# A Nanobody for the Resolvase HTH Domain-Containing Protein of Caligus rogercresseyi

Target, the resolvase HTH domain-containing protein (possibly one domain of it): MSSERDRRLQVRALLDSGQTPTEIACQLGISRKTVYNVKAGGVERKVGSGGKRTLDEEEVIRAIEEDPLKSLRSHARDMGIPKSTLVDNVKKIGGRS

Starting binder, a nanobody numbered sequentially along the chain: QVQLVESGGGLVQAGDSLTLSCAASGRTSSISSMGWFRQHPGKEREFVASIILIIDITYYADSVKGRFTISRDDVKNMVYLQMNSLKPEDTAVYYCAASRSLRRPRSAENYDYWGQGTQVTVSS

Backbone model:
Amino acid sequence: MSSERDRRLQVRALLDSGQTPTEIACQLGISRKTVYNVKAGGVERKVGSGGKRTLDEEEVIRAIEEDPLKSLRSHARDMGIPKSTLVDNVKKIGGRS
Amino acid sequence: QVQLVESGGGLVQAGDSLTLSCAASGRTSSISSMGWFRQHPGKEREFVASIILIIDITYYADSVKGRFTISRDDVKNMVYLQMNSLKPEDTAVYYCAASRSLRRPRSAENYDYWGQGTQVTVSS
């Protein structure tokens, strides 16, 4: 059973040989999206390390705005993200002009 | 449904200190940020200071940084502007503002509720 790294190397090799993403997806039985991700990002595994879904910045901000009196700790718990991540999102949004 | 009432304005001399207060009432549970703006005669409102209520992060205009401090009392639903080392250039009508949004806390366009304003006059 190939690792995800081995599959990415297979996709890279086929891209270097001049095959199109559609051809590669068909040959390997994977999605075209997966092939495009390899084309854009090389052989390393991308975003989502550990498999946990990352909340969009907009989702975090909307959740806080919908219940501003709820504590920082309660917001972080309910969203399933570290408190520090929540703080970073608020600082980032508030810092924009 | 949020009412803001400023107090504490007045006439002072250059170098003096003054504290402005803003009392919020009504549906204050919807407010994510509050701020102070000021309007010099014949000019548009300009940003002075703001605070993001959930984490107490503050922002200041460069012209007041180091001299003014925004703070709040969450029990009393009050926001304050401590103004130290006042200059004649600080003469303006000061407005309290509140927003349901966390975004762009320095921009007047993002504030939903405004007070009537309180005059601060600093004589040389």

Every structure and every effect on binding described here is computed, resting on how a structure prediction model scores the interface, and none has been measured.

## CDR2 at position 59, with CDR1

True or false: the design with valine in place of Tyr59 is predicted to bind the target less tightly than the running best, here the starting binder.

Result: True; it is predicted to bind far less tightly, and the starting binder remains the running best. Tyr59, in the binder's CDR2, lies against the target's Gly94. With valine the model settles on no reliable placement, so the new contacts are unknown. Valine is smaller and has no aromatic ring, which probably leaves the glycine surface poorly covered.

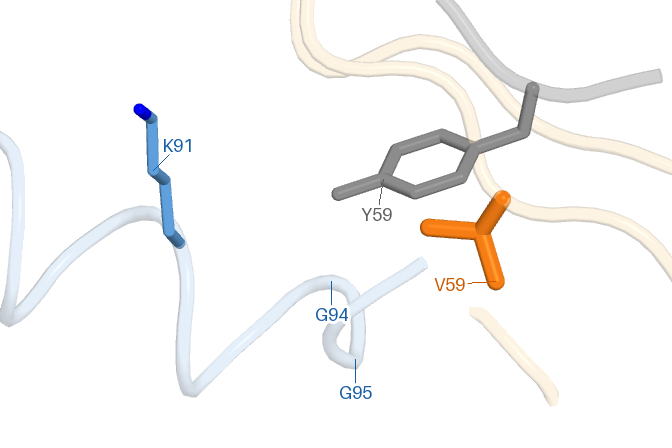
Close-up of valine (orange) in place of Tyr59 (gray), with target residues Lys91, Gly94 and Gly95 in blue. Here and below, any dashes link polar atoms that lie close in one sampled model; the text goes by what most predictions agree on, which may be fewer bonds.

Report the expected binding outcome of glycine in place of Ser29 together with glutamate in place of Tyr59, relative to the running best.

Result: Likely impaired, so the running best is unchanged. In CDR1, Ser29 rests on the target's Leu69, while Tyr59 again covers Gly94. The variant's pose is uncertain. Glycine has no side chain to offer Leu69, and glutamate swaps an aromatic ring for a charge; either could plausibly cost binding, and the pair does not separate them.

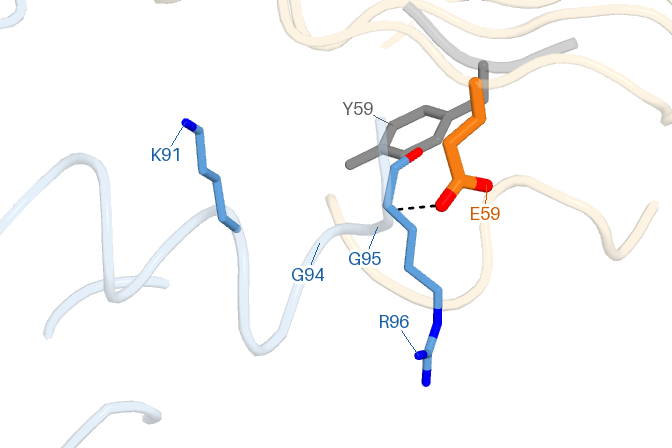
Close-up of glutamate in place of Tyr59, with target residues Lys91, Gly94, Gly95 and Arg96.

## CDR3 at positions 102 and 103

Can you tell me whether threonine in place of Leu102 plus methionine in place of Arg103 is predicted to improve or worsen binding to the target?

Result: It is predicted to worsen it greatly, and neither substitution is kept. Leu102 sits among the target's Ile61, Ile64 and Glu65, and its backbone hydrogen-bonds to Glu65. Arg103 forms a salt bridge with Glu58 and touches Ile93. The variant gets no dependable pose. Threonine is smaller and more polar than leucine, and methionine has no charge for Glu58, so both changes are suspects.

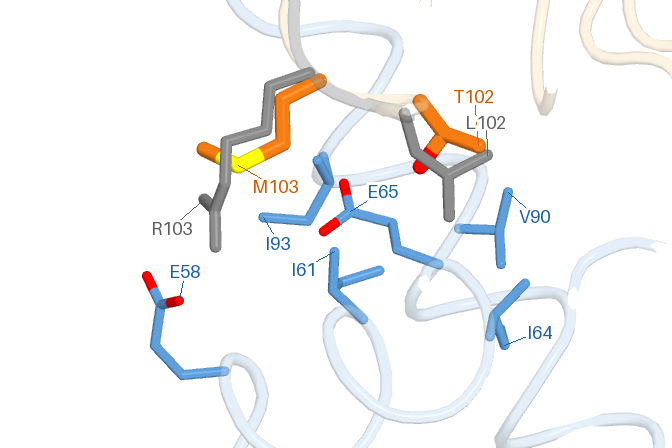
Close-up of threonine in place of Leu102 and methionine in place of Arg103, laid onto the earlier design's pose, with target residues including Glu58, Ile61, Ile64 and Glu65.

## The CDR2 face and its CDR1 neighbors

Does putting phenylalanine in place of Ile52 and leucine in place of Tyr59 hurt the binder's predicted binding?

Result: Yes, it is predicted to hurt binding badly, and the running best stands. Both residues are in CDR2: Ile52 only grazes the target's Val90, while Tyr59 covers Gly94. The model cannot place the variant with confidence. Leucine is greasy but not aromatic, so the loss of the ring may matter again, though the bulkier phenylalanine could share the blame.

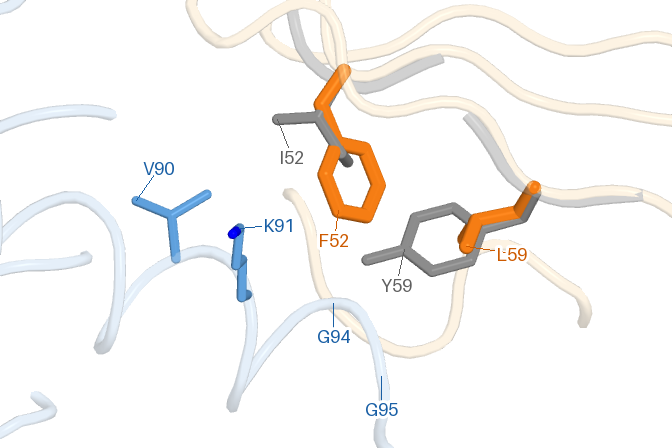
Close-up of phenylalanine in place of Ile52 and leucine in place of Tyr59, laid onto the earlier design's pose, with target residues Val90, Lys91, Gly94 and Gly95.

True or false: with leucine in place of Ile55 and lysine in place of Arg104, the design is predicted to bind the target less tightly than the running best does.

Result: True, it is expected to bind less tightly, so neither change is carried forward. Ile55, in CDR2, touches the target's Leu72, Val87 and Val90; Arg104, in CDR3, lies along Ser97. Both substitutions are conservative, one keeping the greasiness and the other the positive charge. With no trustworthy pose for the variant, the contacts do not explain the drop.

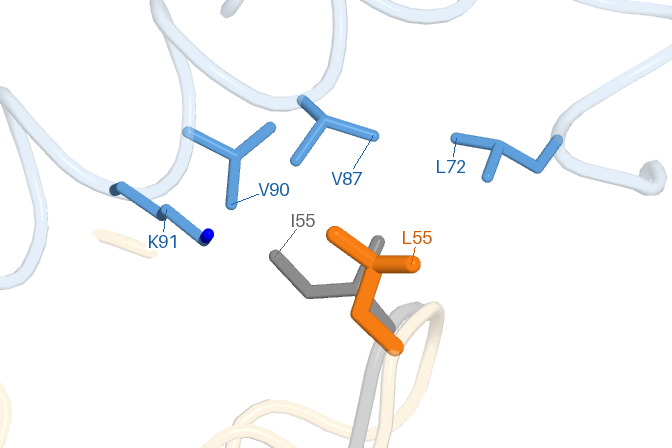
Close-up of leucine in place of Ile55, laid onto the earlier design's pose, with target residues Leu72, Val87, Val90 and Lys91.

Report the expected binding outcome of asparagine in place of Ser32 and valine in place of Ile54, relative to the running best.

Result: Likely impaired, and the running best carries on as before. Ser32, in CDR1, has only slight contact with the target's Glu65 and Pro68. Ile54, in CDR2, nestles against Ile64 and Leu72. The variant's placement is unclear. Valine is a little smaller than isoleucine and may fill this greasy patch less well, but asparagine's share is unknown.

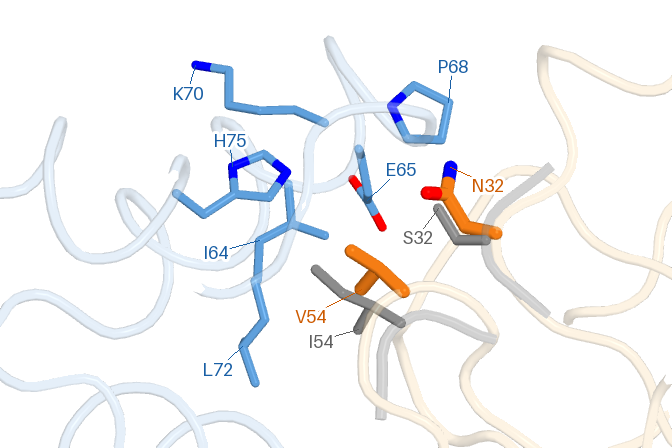
Close-up of asparagine in place of Ser32 and valine in place of Ile54, with target residues including Ile64, Glu65, Pro68 and Leu72.

Can you tell me whether threonine in place of Ile31, combined with leucine in place of Ile55, is predicted to improve or worsen binding?

Result: It is predicted to worsen it, and both positions keep their isoleucines. Ile31, in CDR1, makes slight contact with the target's Pro68, while Ile55 meets Leu72, Val87 and Val90. Once more no firm pose emerges. Threonine is more polar than isoleucine, which may suit Pro68 less, but the effect cannot be assigned to either change.

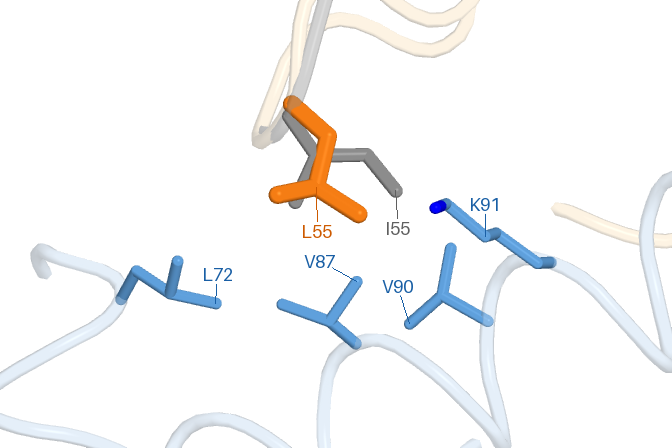
Close-up of leucine in place of Ile55, laid onto the earlier design's pose, with target residues Leu72, Val87, Val90 and Lys91.

## Where CDR2 and CDR3 flank the target helices

Does asparagine in place of Tyr59 with aspartate in place of Ser101 hurt the binder's predicted binding?

Result: Yes, a large loss is predicted, and the running best is retained. Tyr59 covers the target's Gly94, and Ser101, in CDR3, hydrogen-bonds to Glu65. The variant has no reliable pose. Aspartate would bring a negative charge toward the negative Glu65, a likely source of repulsion, while asparagine gives up the aromatic ring.

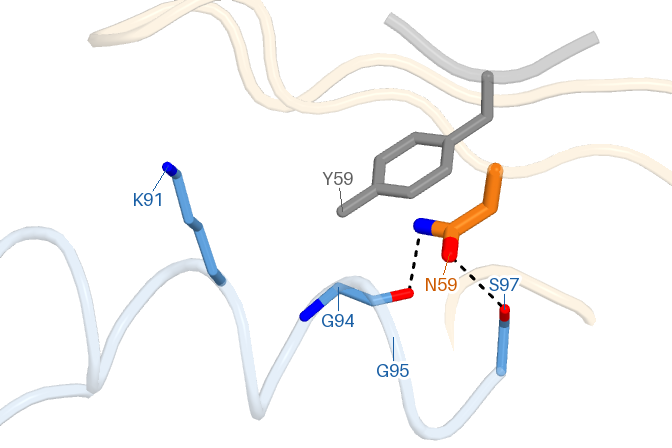
Close-up of asparagine in place of Tyr59, with target residues Lys91, Gly94, Gly95 and Ser97.

True or false: the design with glutamate in place of Ile57 and histidine in place of Arg103 is predicted to bind the target less tightly than the running best does.

Result: False; it is predicted to bind more tightly, and it becomes the running best with both substitutions. In CDR2, Glu57 keeps the contact with the target's Lys91 that Ile57 had. In CDR3, His103 still touches Ile93 but loses the salt bridge to Glu58. Ile52 now rests more fully on Val90. A side chain with a polar end may suit charged Lys91 better than a purely greasy one, but the pair is not separated.

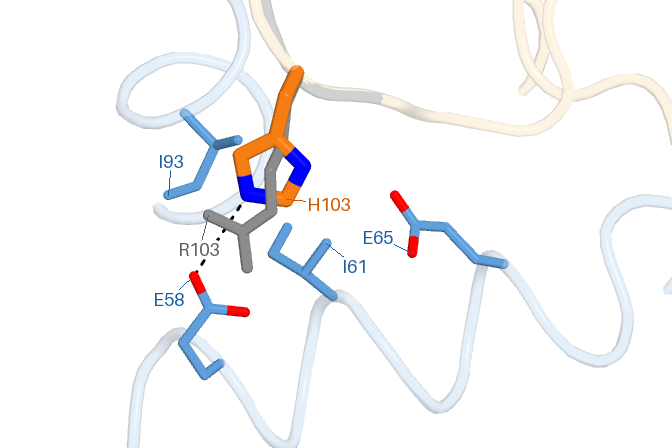
Close-up of histidine in place of Arg103, with target residues Glu58, Ile61, Glu65 and Ile93.

Report the expected binding outcome of glycine in place of Ser32 and proline in place of Leu102, relative to the running best.

Result: Likely impaired, and severely, so neither is adopted. Ser32 barely reaches the target's Glu65 and Pro68. Leu102 does far more, touching Ile61, Ile64, Glu65 and Val90 while its backbone hydrogen-bonds to Glu65. The variant's pose is not reliable. Proline is smaller and more rigid than leucine and probably fills this greasy site poorly.

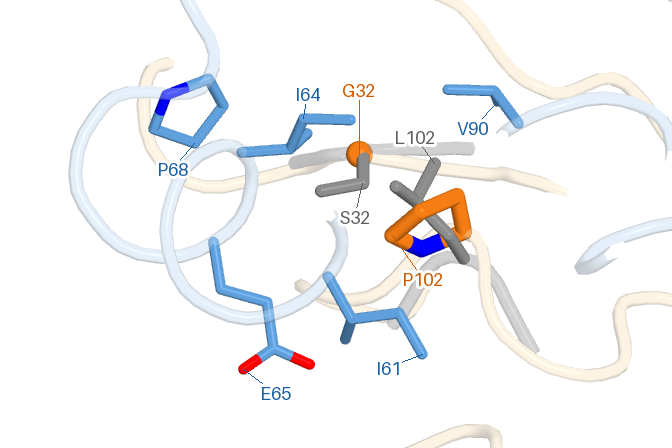
Close-up of glycine in place of Ser32 and proline in place of Leu102, with target residues including Ile61, Ile64, Glu65 and Val90.

## The CDR3 arginines and the acidic patch

Can you tell me whether arginine in place of His103, together with isoleucine in place of Arg104, is predicted to improve or worsen binding?

Result: It is predicted to worsen it, so His103 and Arg104 stay. Arg103 regains the salt bridge with the target's Glu58 and touches Ile61 and Ile93, and Ile104 still lies against Ser97. However, the side chain of Arg106 loses its hydrogen bond to the backbone of Gly95. That loss may outweigh the regained charge pairing.

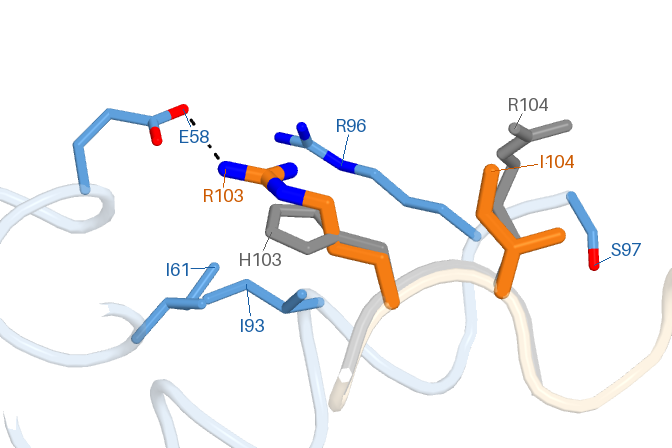
Close-up of arginine in place of His103 and isoleucine in place of Arg104, with the old binder laid onto the new pose and target residues including Glu58, Ile93 and Ser97.

Does arginine in place of Ser30 plus threonine in place of Ser101 hurt the binder's predicted binding?

Result: No, it is predicted to help, and both substitutions join the running best. In CDR1, Ser30 only grazed the target's Pro68, whereas Arg30 reaches Glu66. In CDR3, Ser101 had slight contact with Glu65 in the running best, and Thr101 hydrogen-bonds to it. Arginine's positive charge suits an acidic neighbor, though how much each change contributes is unknown.

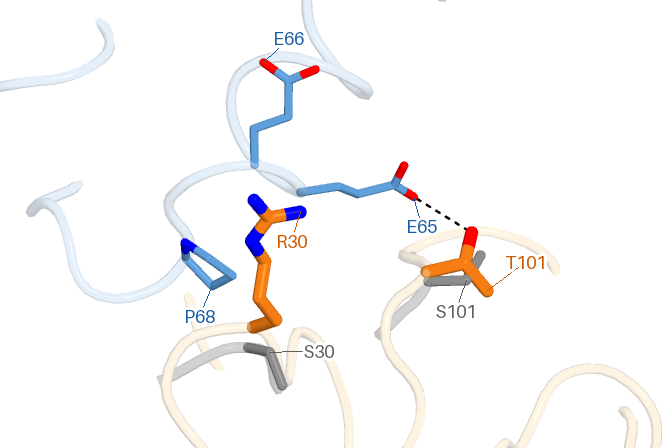
Close-up of arginine in place of Ser30 and threonine in place of Ser101, with target residues Glu65, Glu66 and Pro68.

True or false: glutamate in place of Tyr59 with valine in place of Leu102 gives a design predicted to bind the target less tightly than the running best does.

Result: True, weaker binding is predicted, and the running best is untouched. Glu59 keeps only a faint contact with the target's Gly94, where Tyr59 covered Gly94 and Gly95. Val102 keeps Ile61 and the backbone hydrogen bond to Glu65, but no longer reaches Ile64 or Val90. Arg30 also leaves Glu66, and Arg106 loses its bond to the backbone of Gly95. Valine's smaller size probably explains part of this.

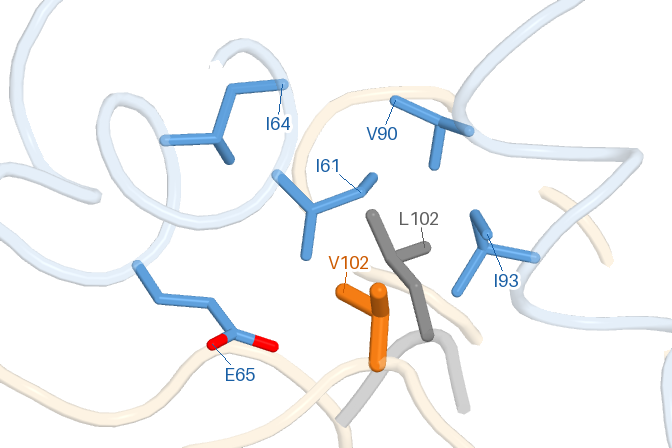
Close-up of valine in place of Leu102, with target residues Ile61, Ile64, Glu65, Val90 and Ile93.

## CDR2 against Lys91, Val90 and the glycines

Report the expected binding outcome of tyrosine in place of Glu57 and phenylalanine in place of Tyr59, relative to the running best.

Result: Likely comparable, so the running best keeps Glu57 and Tyr59. Tyr57 still contacts the target's Lys91, and Phe59 still covers Gly94 and Gly95, although Arg30 loses Glu66. Phenylalanine preserves the aromatic ring, which may be what position 59 chiefly needs.

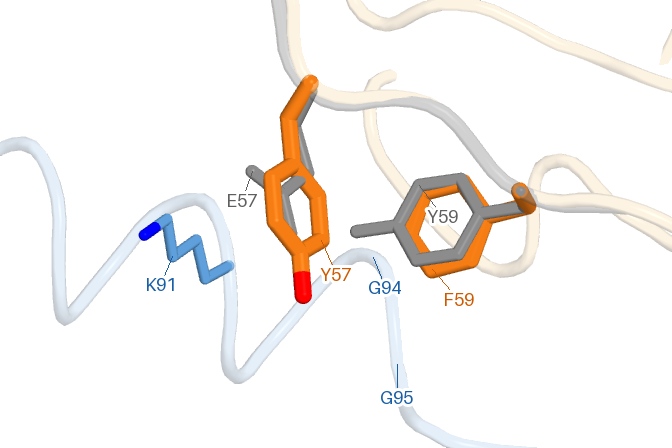
Close-up of tyrosine in place of Glu57 and phenylalanine in place of Tyr59, with the old binder laid onto the new pose and target residues Lys91, Gly94 and Gly95.

Can you tell me whether leucine in place of Ile52 is predicted to improve or worsen binding to the target?

Result: It is predicted to improve it, and Leu52 enters the running best. The contacts explain this only partly. Leu52 touches the target's Val90 and Gly94 lightly, less than Ile52 did with Val90, but nearby Ile54 now reaches Val90. As the two side chains are equally greasy and similar in size, a small difference in shape may be responsible.

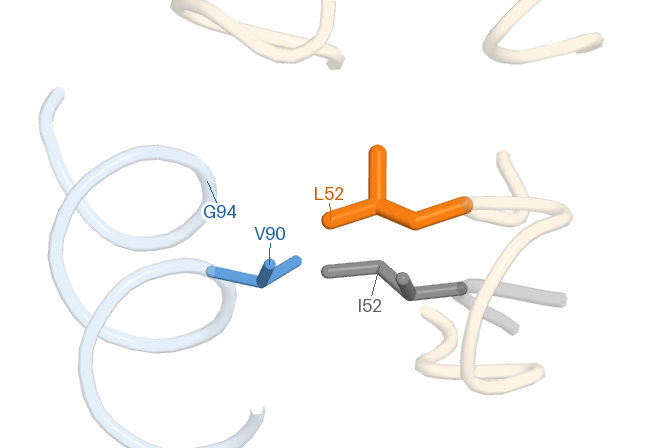
Close-up of leucine in place of Ile52, with target residues Val90 and Gly94.

## CDR3 beside Glu58 and Glu65

Does tyrosine in place of Glu57 with serine in place of His103 hurt the binder's predicted binding?

Result: Yes, it is predicted to hurt binding, and the running best is kept. Tyr57 holds on to the target's Lys91, and Tyr59 gains a hydrogen bond to the backbone of Gly95. Against that, Ser103 loses His103's hydrogen bond to Glu58 and most of its contact with Ile93, and Thr101 loses its bond to Glu65. Serine is probably too small here, though the paired change leaves some doubt.

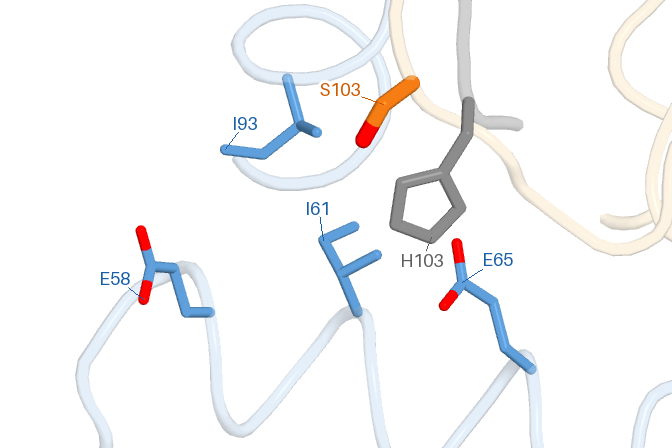
Close-up of serine in place of His103, with target residues Glu58, Ile61, Glu65 and Ile93.

True or false: the design with asparagine in place of Thr101 is predicted to bind the target less tightly than the running best does.

Result: True, it is predicted to bind less tightly, and Thr101 stays. Asn101 has only slight contact with the target's Glu65, without threonine's hydrogen bond, and Leu102 loses Val90. Asparagine is polar too, so polarity alone does not seem to be enough here.

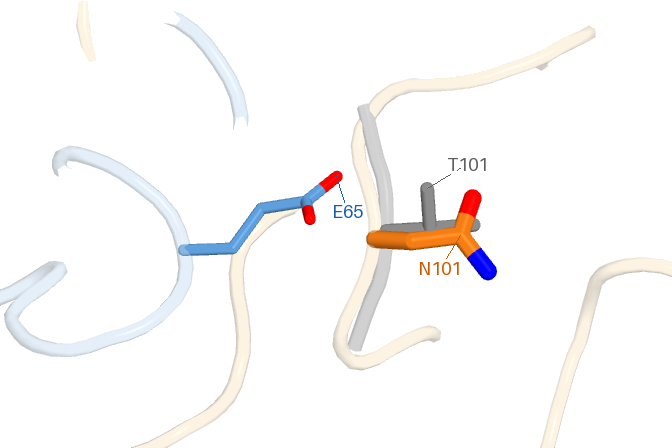
Close-up of asparagine in place of Thr101, with the old binder laid onto the new pose and target residue Glu65.

## The whole interface

The overall best design carries Arg30, Leu52, Glu57, Thr101 and His103, and is predicted to bind far better than the starting binder.

Final binder: QVQLVESGGGLVQAGDSLTLSCAASGRTSRISSMGWFRQHPGKEREFVASILLIIDETYYADSVKGRFTISRDDVKNMVYLQMNSLKPEDTAVYYCAASRTLHRPRSAENYDYWGQGTQVTVSS

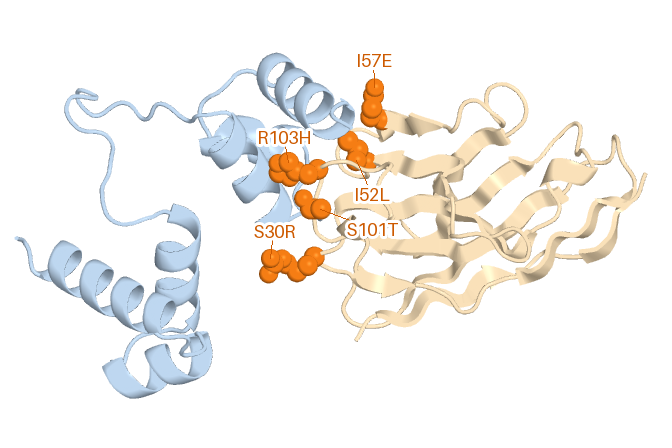
The whole final complex, with the target in pale blue, the binder in pale orange and the side chains that differ from the start as orange spheres.

## What this target wants from a binder

The predictions favor a greasy center flanked by polar contacts. Leu102 appears to anchor CDR3 among the target's Ile61, Ile64 and Val90; threonine, proline and valine all accompany losses there, though always with a second change. In CDR2, isoleucine is favored at 54 and 55, again from paired tests, while leucine at 52 helps on its own.

Position 59 favors an aromatic side chain over the target's glycines. Valine alone is predicted to be very costly, every pair that removes the ring does worse, and phenylalanine appears tolerable. Beside Lys91, position 57 accepts glutamate or tyrosine.

Near the target's acidic residues, threonine is favored at 101 over asparagine, and histidine at 103 appears to suit Glu58 and Ile93 better than serine. Arginine at 30 arrives in an improved pair, but its contact with Glu66 is absent from the final predicted interface, so its value is less certain. Arg106 is worth protecting for its bond to the backbone of Gly95.

What to avoid, on these predictions, is shrinking Leu102, removing the ring at 59, or placing a negative charge at 101 facing Glu65.